The target is the gene expression modulator from Enterobacteriaceae.

Target sequence: MNKMDLVRQLRKIKSADNLDKVAEHMEMKLSGDDRFILREAADHRRAEIAMNRFFDRVPKEAWKYVR

Starting nanobody binder, numbered sequentially along its chain: DVQLVESGGGLVQPGGSLRLSCVASGFTLSKFSVGWVRQAPGKGLEWVSDINSDGELLYADSVKGRFAISRDNAKNTLYLQMNRLKPEDTAVYYCARHSPLARIRGIDPESIAGQGTQVTVSS

Computed backbone of the complex, before any changes:
């Protein structure tokens, strides 16, 4: 499972609330390392929503502004 | 099997320092967001610090400027340098895989794989 492939799939979701719901449902179907990879991807996407732009790598400062 | 073995805890006076270690097996630390959580007596799990898969260091507000997280990839080991310790830092400290936004998301108990290491800050 690839983090950036998951991030790209999650880019159709435009709000943090919907992202959290979708990611929670996806996580319920995963086990082992894949659950943690999904969590990482969801947080990357949440940072993109907060900053209103796409990133290949989320900048350190962006994490500070994610509520 | 995934294993996380925490060590380095102890009894220290306020203002003291400790360095915690966490040796991981069964996965490669640098591929994941990994960090430290703690549980004070009678309390829930509290996120402390994280080094994410991009290498960014994140800290809870309560420990910023006092704690420093680091990683030795060759030893597959995570560290937490704790300085200027306060009685409020008293807790069992666990290392875990968790997301960069664990401060918001909360801690999944399934990510706790080790026994933890007790830190007690008391005069």
């Amino acid at each position: 499972m690839n983090k950036m492939d998951l991030v790209r799939q999650l880019r159709k979701i435009k709000s943090a609330d919907n992202l959290d719901k979708v990611a929670e449902h996806m996580e319920m179907k995963l086990s082992g390392d894949d659950r943690f990879i999904l969590r990482e991807a969801a947080d990357h996407r949440r940072a993109e929503i907060a900053m209103n732009r796409f990133f290949d790598r989320v900048p350190k400062e962006a994490w500070k502004y994610v509520r | 099997d995934v294993q996380l073995v925490e060590s380095g805890g102890g009894l220290v006076q306020p203002g003291g320092s400790l360095r915690l270690s966490c040796v991981a097996s069964g996965f490669t630390l640098s591929k994941f967001s990994v960090g430290w959580v703690r549980q004070a007596p009678g309390k829930g799990l509290e996120w402390v610090s994280d080094i994410n898969s991009d290498g960014e260091l994140l800290y809870a507000d309560s420990v910023k400027g006092r704690f420093a997280i680091s990683r030795d990839n060759a030893k597959n080991t995570l560290y937490l340098q704790m300085n200027r310790l306060k009685p409020e830092d008293t807790a069992v400290y666990y290392c875990a895989r968790h997301s960069p936004l664990a401060r918001i998301r909360g801690i999944d108990p399934e990510s706790i794989a080790g026994q933890g290491t007790q830190v007690t800050v008391s005069s």

All structures and binding effects are predictions drawn from modelled interfaces, not measurements.

Trial 1 makes two binder changes, Asp54→Tyr and Glu110→Met. Asp54 forms a salt bridge with target Lys3 and lies against target Arg57, while Glu110 pairs with target Arg35. The calculation disfavors the variant, so the starting design remains the reference. No reliable binding pose emerges, and either lost charge could be responsible.

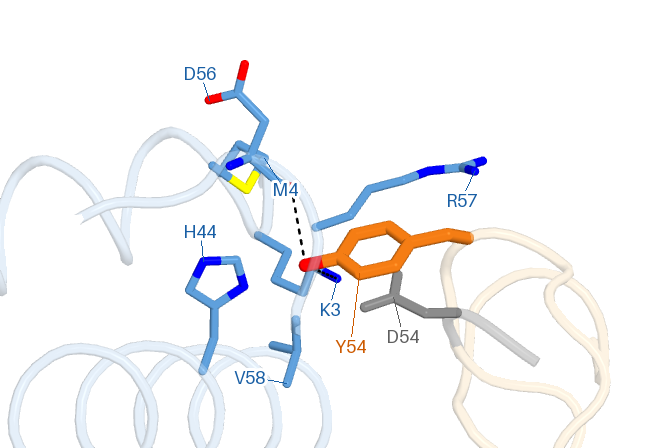
Asp54→Tyr near target Lys3 and Arg57, with the old side chain gray, the new one orange and target residues blue. These views use one predicted model apiece and draw its polar contacts as dashes; the text counts only contacts that most of the models share.

Trial 2 combines Asp54→Tyr with Leu58→Tyr, replacing a leucine that only grazes target Trp63. The pair is predicted to stabilize the complex greatly and enters the reference. Tyr54 rests on target Arg57, while Tyr58 lies against target Lys60 and Trp63 and hydrogen-bonds to the latter. Binder Arg105 trades its salt bridge to target Asp43 for contact with target Arg46. The broad rings probably suit these long or flat target side chains.

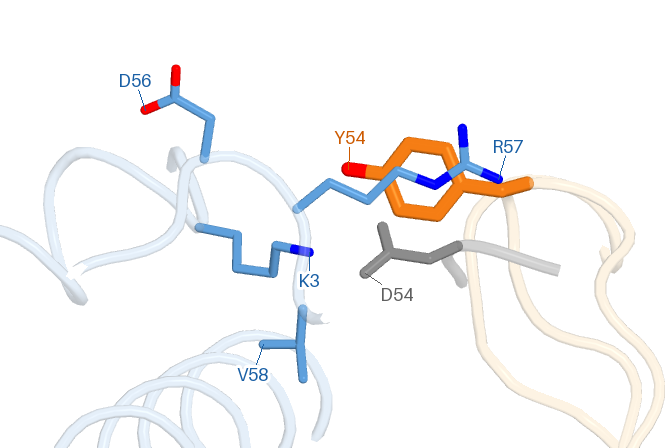
Asp54→Tyr beside target Lys3, Asp56 and Arg57.

Trial 3 introduces Arg105→Thr and Asp108→Trp. In the reference, Arg105 bridges to target Asp20 and touches target Arg46; Asp108 pairs with target Arg39 near target Glu27. The changes are predicted to be severely damaging and are dropped. The binder has no dependable placement, perhaps because neither salt bridge can form.

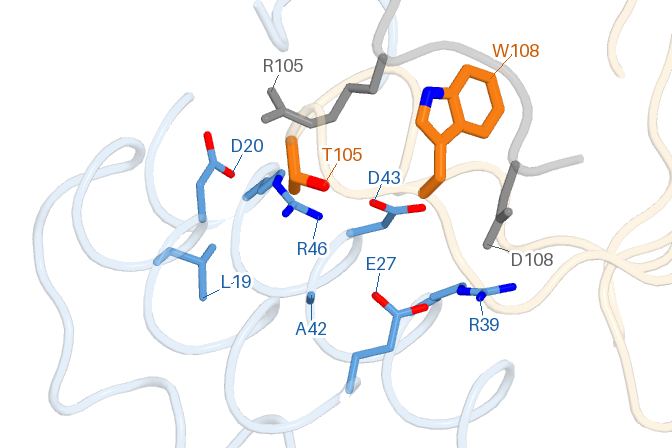
Arg105→Thr and Asp108→Trp overlaid on the reference pose, with target Asp20, Glu27, Arg39 and Arg46.

Trial 4 tests Glu56→Trp and Arg103→Trp. Glu56 pairs with target Arg57 and touches target Lys60, and Arg103 hydrogen-bonds to the backbone of target Trp63. The calculation strongly disfavors the combination. No convincing pose is found, leaving lost polar contacts and added bulk as possible causes.

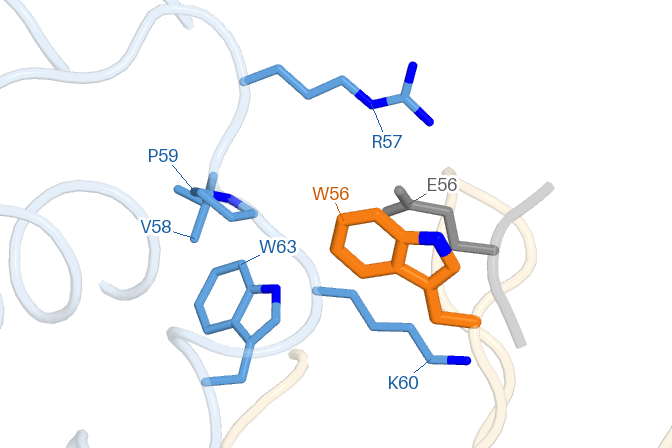
Glu56→Trp near target Arg57, Lys60 and Trp63.

Trial 5 makes Ser33→Lys and Asp108→Glu. The Ser33 backbone hydrogen-bonds to target Glu40, and Asp108 pairs with target Arg39. The changes are predicted to destabilize the complex, and neither is kept. Lys33 retains the backbone bond and bridges to target Asp43, but approaches the positive target Arg67; Glu108 scarcely reaches Arg39. The binder shifts, and its new contacts apparently fail to repay the losses, which include the bridge from Glu56 to target Arg57.

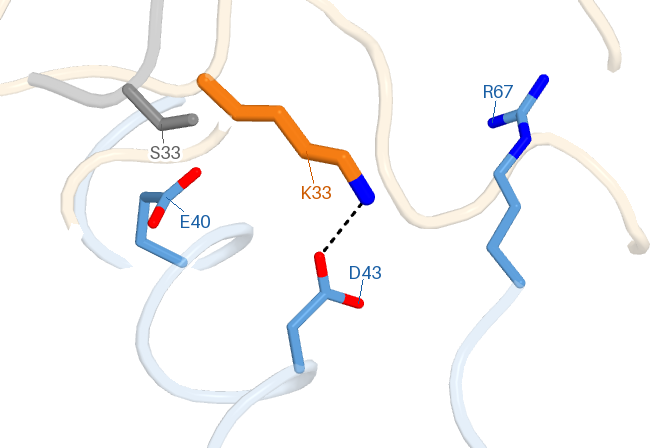
Ser33→Lys among target Glu40, Asp43 and Arg67.

Trial 6 joins Ala102→Ser with Asp108→Tyr. Ala102 has no persistent target contact, while Asp108 pairs with target Arg39 close to the like-charged target Glu27. Favored by the calculation, this variant becomes the reference. Tyr108 lies against Arg39, and Ser102 also lacks a steady partner. A neutral ring may preserve packing while relieving repulsion from Glu27, although neither change is tested alone.

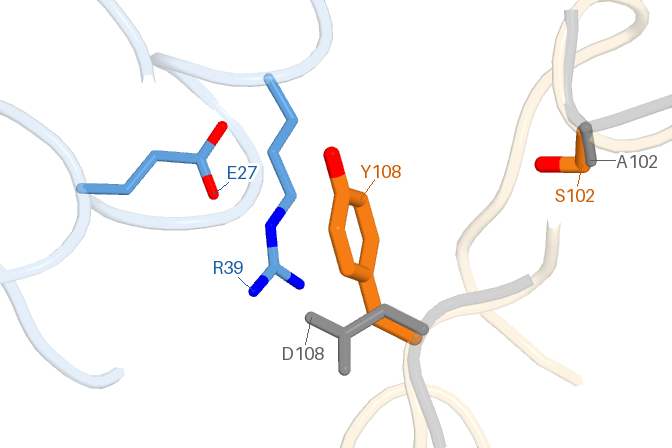
Asp108→Tyr and Ala102→Ser, with target Glu27 and Arg39.

Trial 7 makes only Arg105→Tyr, replacing the partner of target Asp20 and neighbor of target Arg46. The predicted destabilization is large, and arginine stays. The variant cannot be placed with confidence, suggesting that attraction to Asp20 outweighs any repulsion from Arg46.

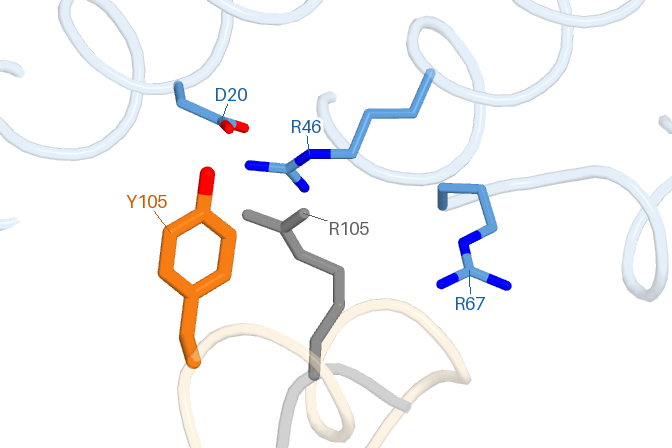
Arg105→Tyr overlaid on the reference pose, near target Asp20, Arg46 and Arg67.

Trial 8 couples Glu56→His with Ser111→Thr. Glu56 bridges to target Arg57, whereas Ser111 merely brushes target Phe36 and Arg39. The calculation heavily disfavors the pair. No trustworthy pose results; losing the acidic partner of Arg57 is a plausible cause, though threonine may contribute.

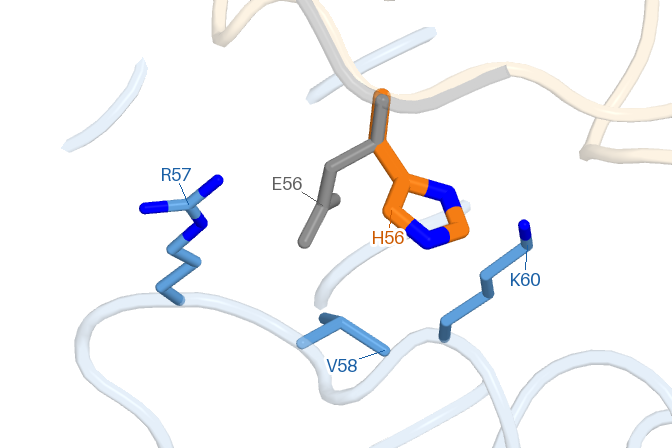
Glu56→His overlaid on the reference pose, near target Arg57 and Lys60.

Trial 9 tests Ser33→Thr, at a residue that holds target Glu40 through its backbone alone. The change is predicted to be advantageous and is carried forward. Thr33 bonds to Glu40 through both backbone and side chain. Binder Glu56, Ser99 and Pro100 gain packing against target Lys60, Arg39 and Glu40, respectively, although Tyr58 loses its hydrogen bond to target Trp63. Threonine's branching may help orient its hydroxyl.

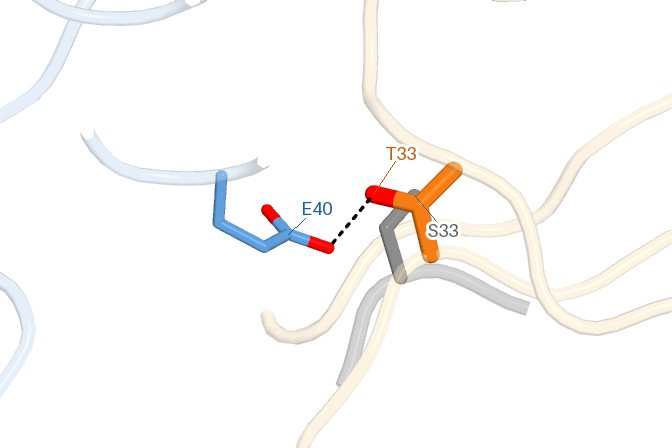
Ser33→Thr beside target Glu40.

Trial 10 makes Arg105→Leu, where arginine meets target Asp20 and Arg46. Leucine is predicted to be highly damaging, and the reference stands. The binding geometry is uncertain, but a hydrocarbon side chain cannot supply the salt bridge, which likely explains the penalty.

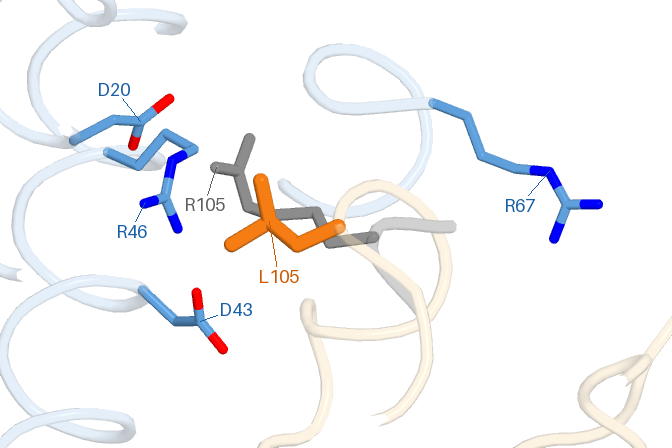
Arg105→Leu near target Asp20, Asp43 and Arg46.

Trial 11 makes the reversal Tyr54→Asp, removing the ring that rests on target Arg57. This is strongly disfavored by the calculation, so tyrosine remains. Asp54 still touches Arg57, but binder Glu56 loses its bridge to that residue. Isolated here, tyrosine appears to offer a better packing surface and perhaps holds Arg57 in place for Glu56.

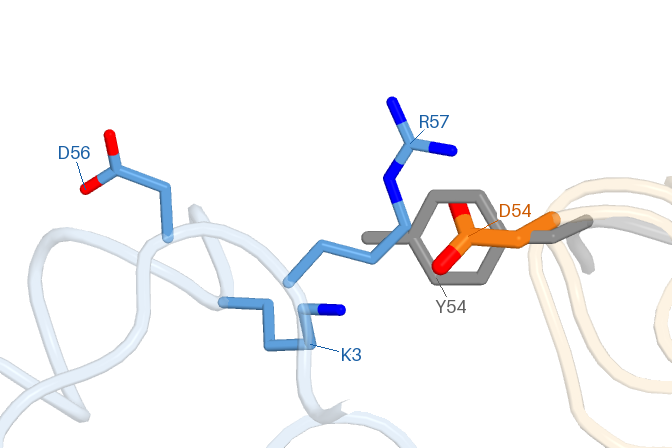
Tyr54→Asp beside target Lys3, Asp56 and Arg57.

Trial 12 combines Tyr54→Gln and Arg105→Glu, altering the contact with target Arg57 and those with target Asp20 and Arg46. The complex is predicted to be greatly destabilized. No clear pose is obtained, though glutamate could repel Asp20 and glutamine lacks tyrosine's broad face.

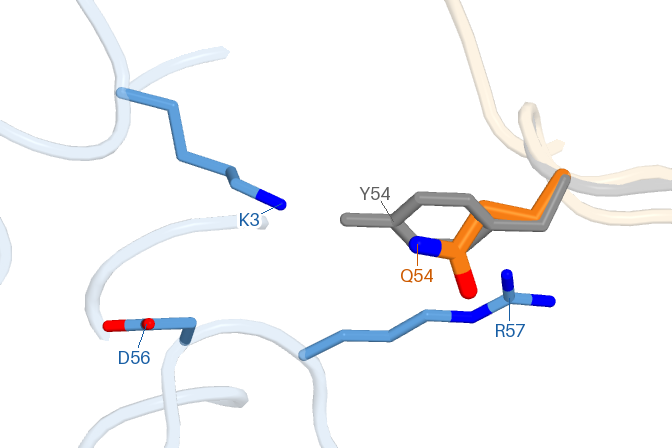
Tyr54→Gln overlaid on the reference pose, near target Lys3, Asp56 and Arg57.

Trial 13 introduces Thr33→Arg and Arg105→Gln. Thr33 hydrogen-bonds to target Glu40, and Arg105 pairs with target Asp20. The calculation strongly disfavors this variant. Its placement is unresolved; arginine may be too large at position 33, and glutamine supplies no charge at 105.

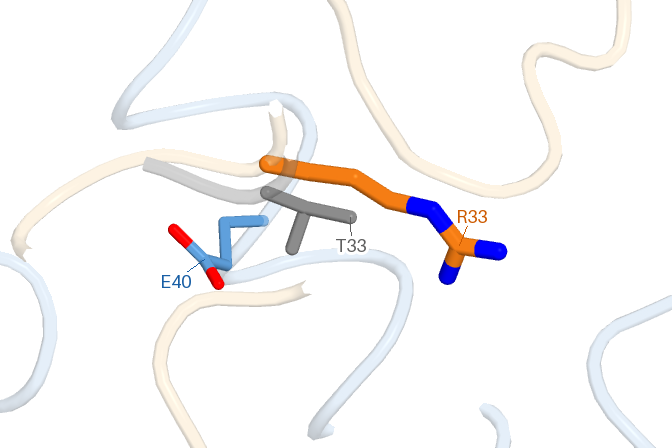
Thr33→Arg beside target Glu40.

Trial 14 tests Tyr54→Trp with Arg105→Tyr, replacing the partners of target Arg57 and Asp20, respectively. Together they are predicted to be very damaging. Trp54 still rests on Arg57, and Tyr105 touches and hydrogen-bonds to target Arg46. The missing Asp20 bridge could suffice to explain the result, as in trial 7, so tryptophan's own effect is unknown.

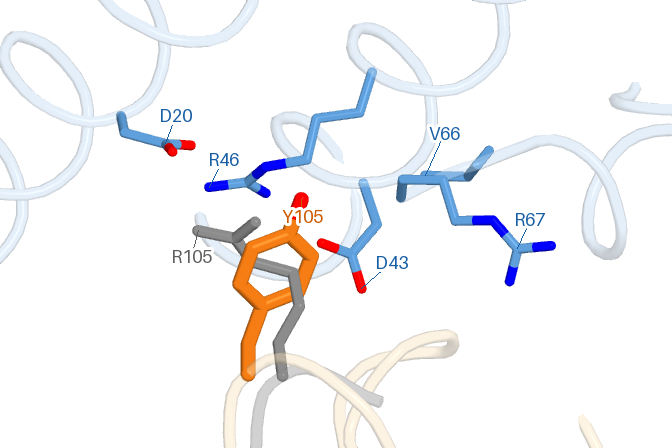
Arg105→Tyr among target Asp20, Asp43 and Arg46.

Trial 15 makes Thr33→Ser and Tyr54→Glu, at the contacts with target Glu40 and Arg57. A large destabilization of the complex is predicted. Ser33 keeps only the backbone bond, Glu54 touches Arg57 without a salt bridge, and binder Ser99, Leu101 and Glu110 lose some packing. Trials 9 and 11 suggest that both changes contribute.

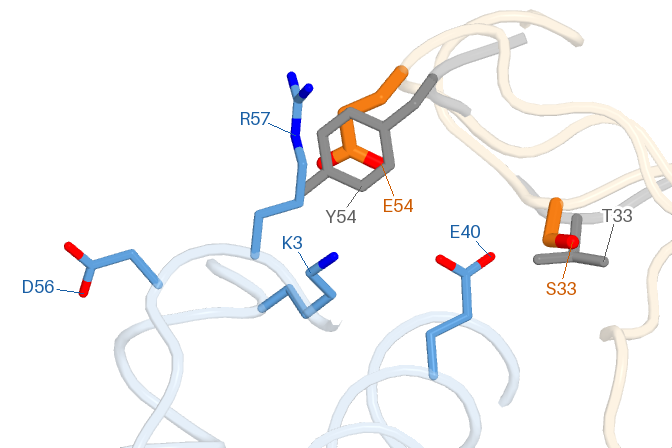
Tyr54→Glu and Thr33→Ser, with target Glu40 and Arg57.

Trial 16 pairs Tyr54→Asp with Leu101→Tyr. Tyr54 rests on target Arg57, while Leu101 nestles among target Asp43, Arg46, Trp63 and Val66, its backbone bonded to Asp43. The calculation disfavors the pair by a wide margin. Asp54 now bridges to Arg57, and Tyr101 bonds to the backbone of target Arg67 but loses Trp63. These polar gains seem not to replace the lost packing, although Asp54 alone might account for the outcome.

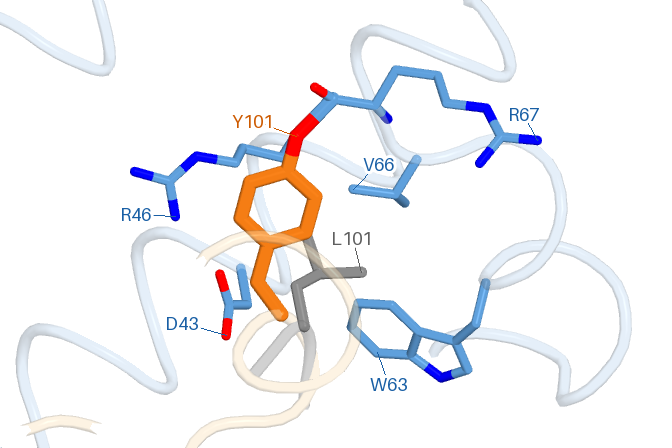
Leu101→Tyr among target Asp43, Arg46, Trp63, Val66 and Arg67.

The best design overall is the reference from trial 9, carrying Ser33→Thr, Asp54→Tyr, Leu58→Tyr, Ala102→Ser and Asp108→Tyr. The calculation strongly favors it over the start, and its interface is modelled with confidence.

Final sequence: DVQLVESGGGLVQPGGSLRLSCVASGFTLSKFTVGWVRQAPGKGLEWVSDINSYGELYYADSVKGRFAISRDNAKNTLYLQMNRLKPEDTAVYYCARHSPLSRIRGIYPESIAGQGTQVTVSS

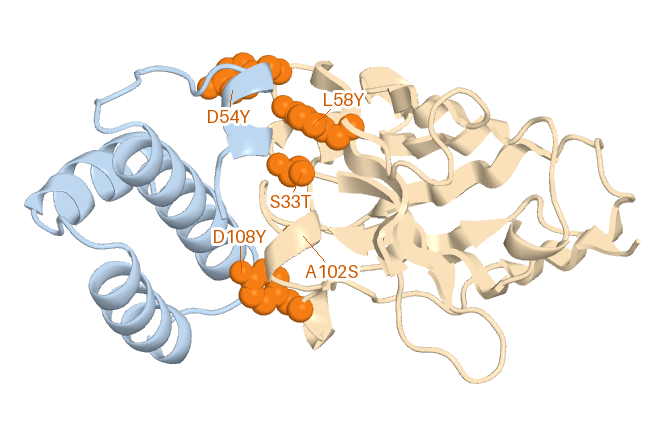
The whole final complex, with the target pale blue, the binder pale orange and side chains that differ from the start as orange spheres.

Against this target, the predictions favor aromatic packing combined with well-placed polar groups. Single changes support three binder choices: arginine at 105 to pair with target Asp20, tyrosine at 54 to cover target Arg57, and a compact threonine at 33 to hydrogen-bond to target Glu40. Paired changes suggest, less firmly, tyrosine at 58 against target Lys60 and Trp63, tyrosine at 108 against target Arg39, and glutamate at 56 facing target Arg57.

The modelled interface also rests on binder Ser99, Pro100 and Leu101 around target Asp43, and on binder Phe32, Arg97 and Glu110 around target Phe36, though none is tested alone. The predictions argue against removing the positive charge at 105 or putting an acid at 54 and, more tentatively, against long basic side chains at 33 or aromatic ones at 56.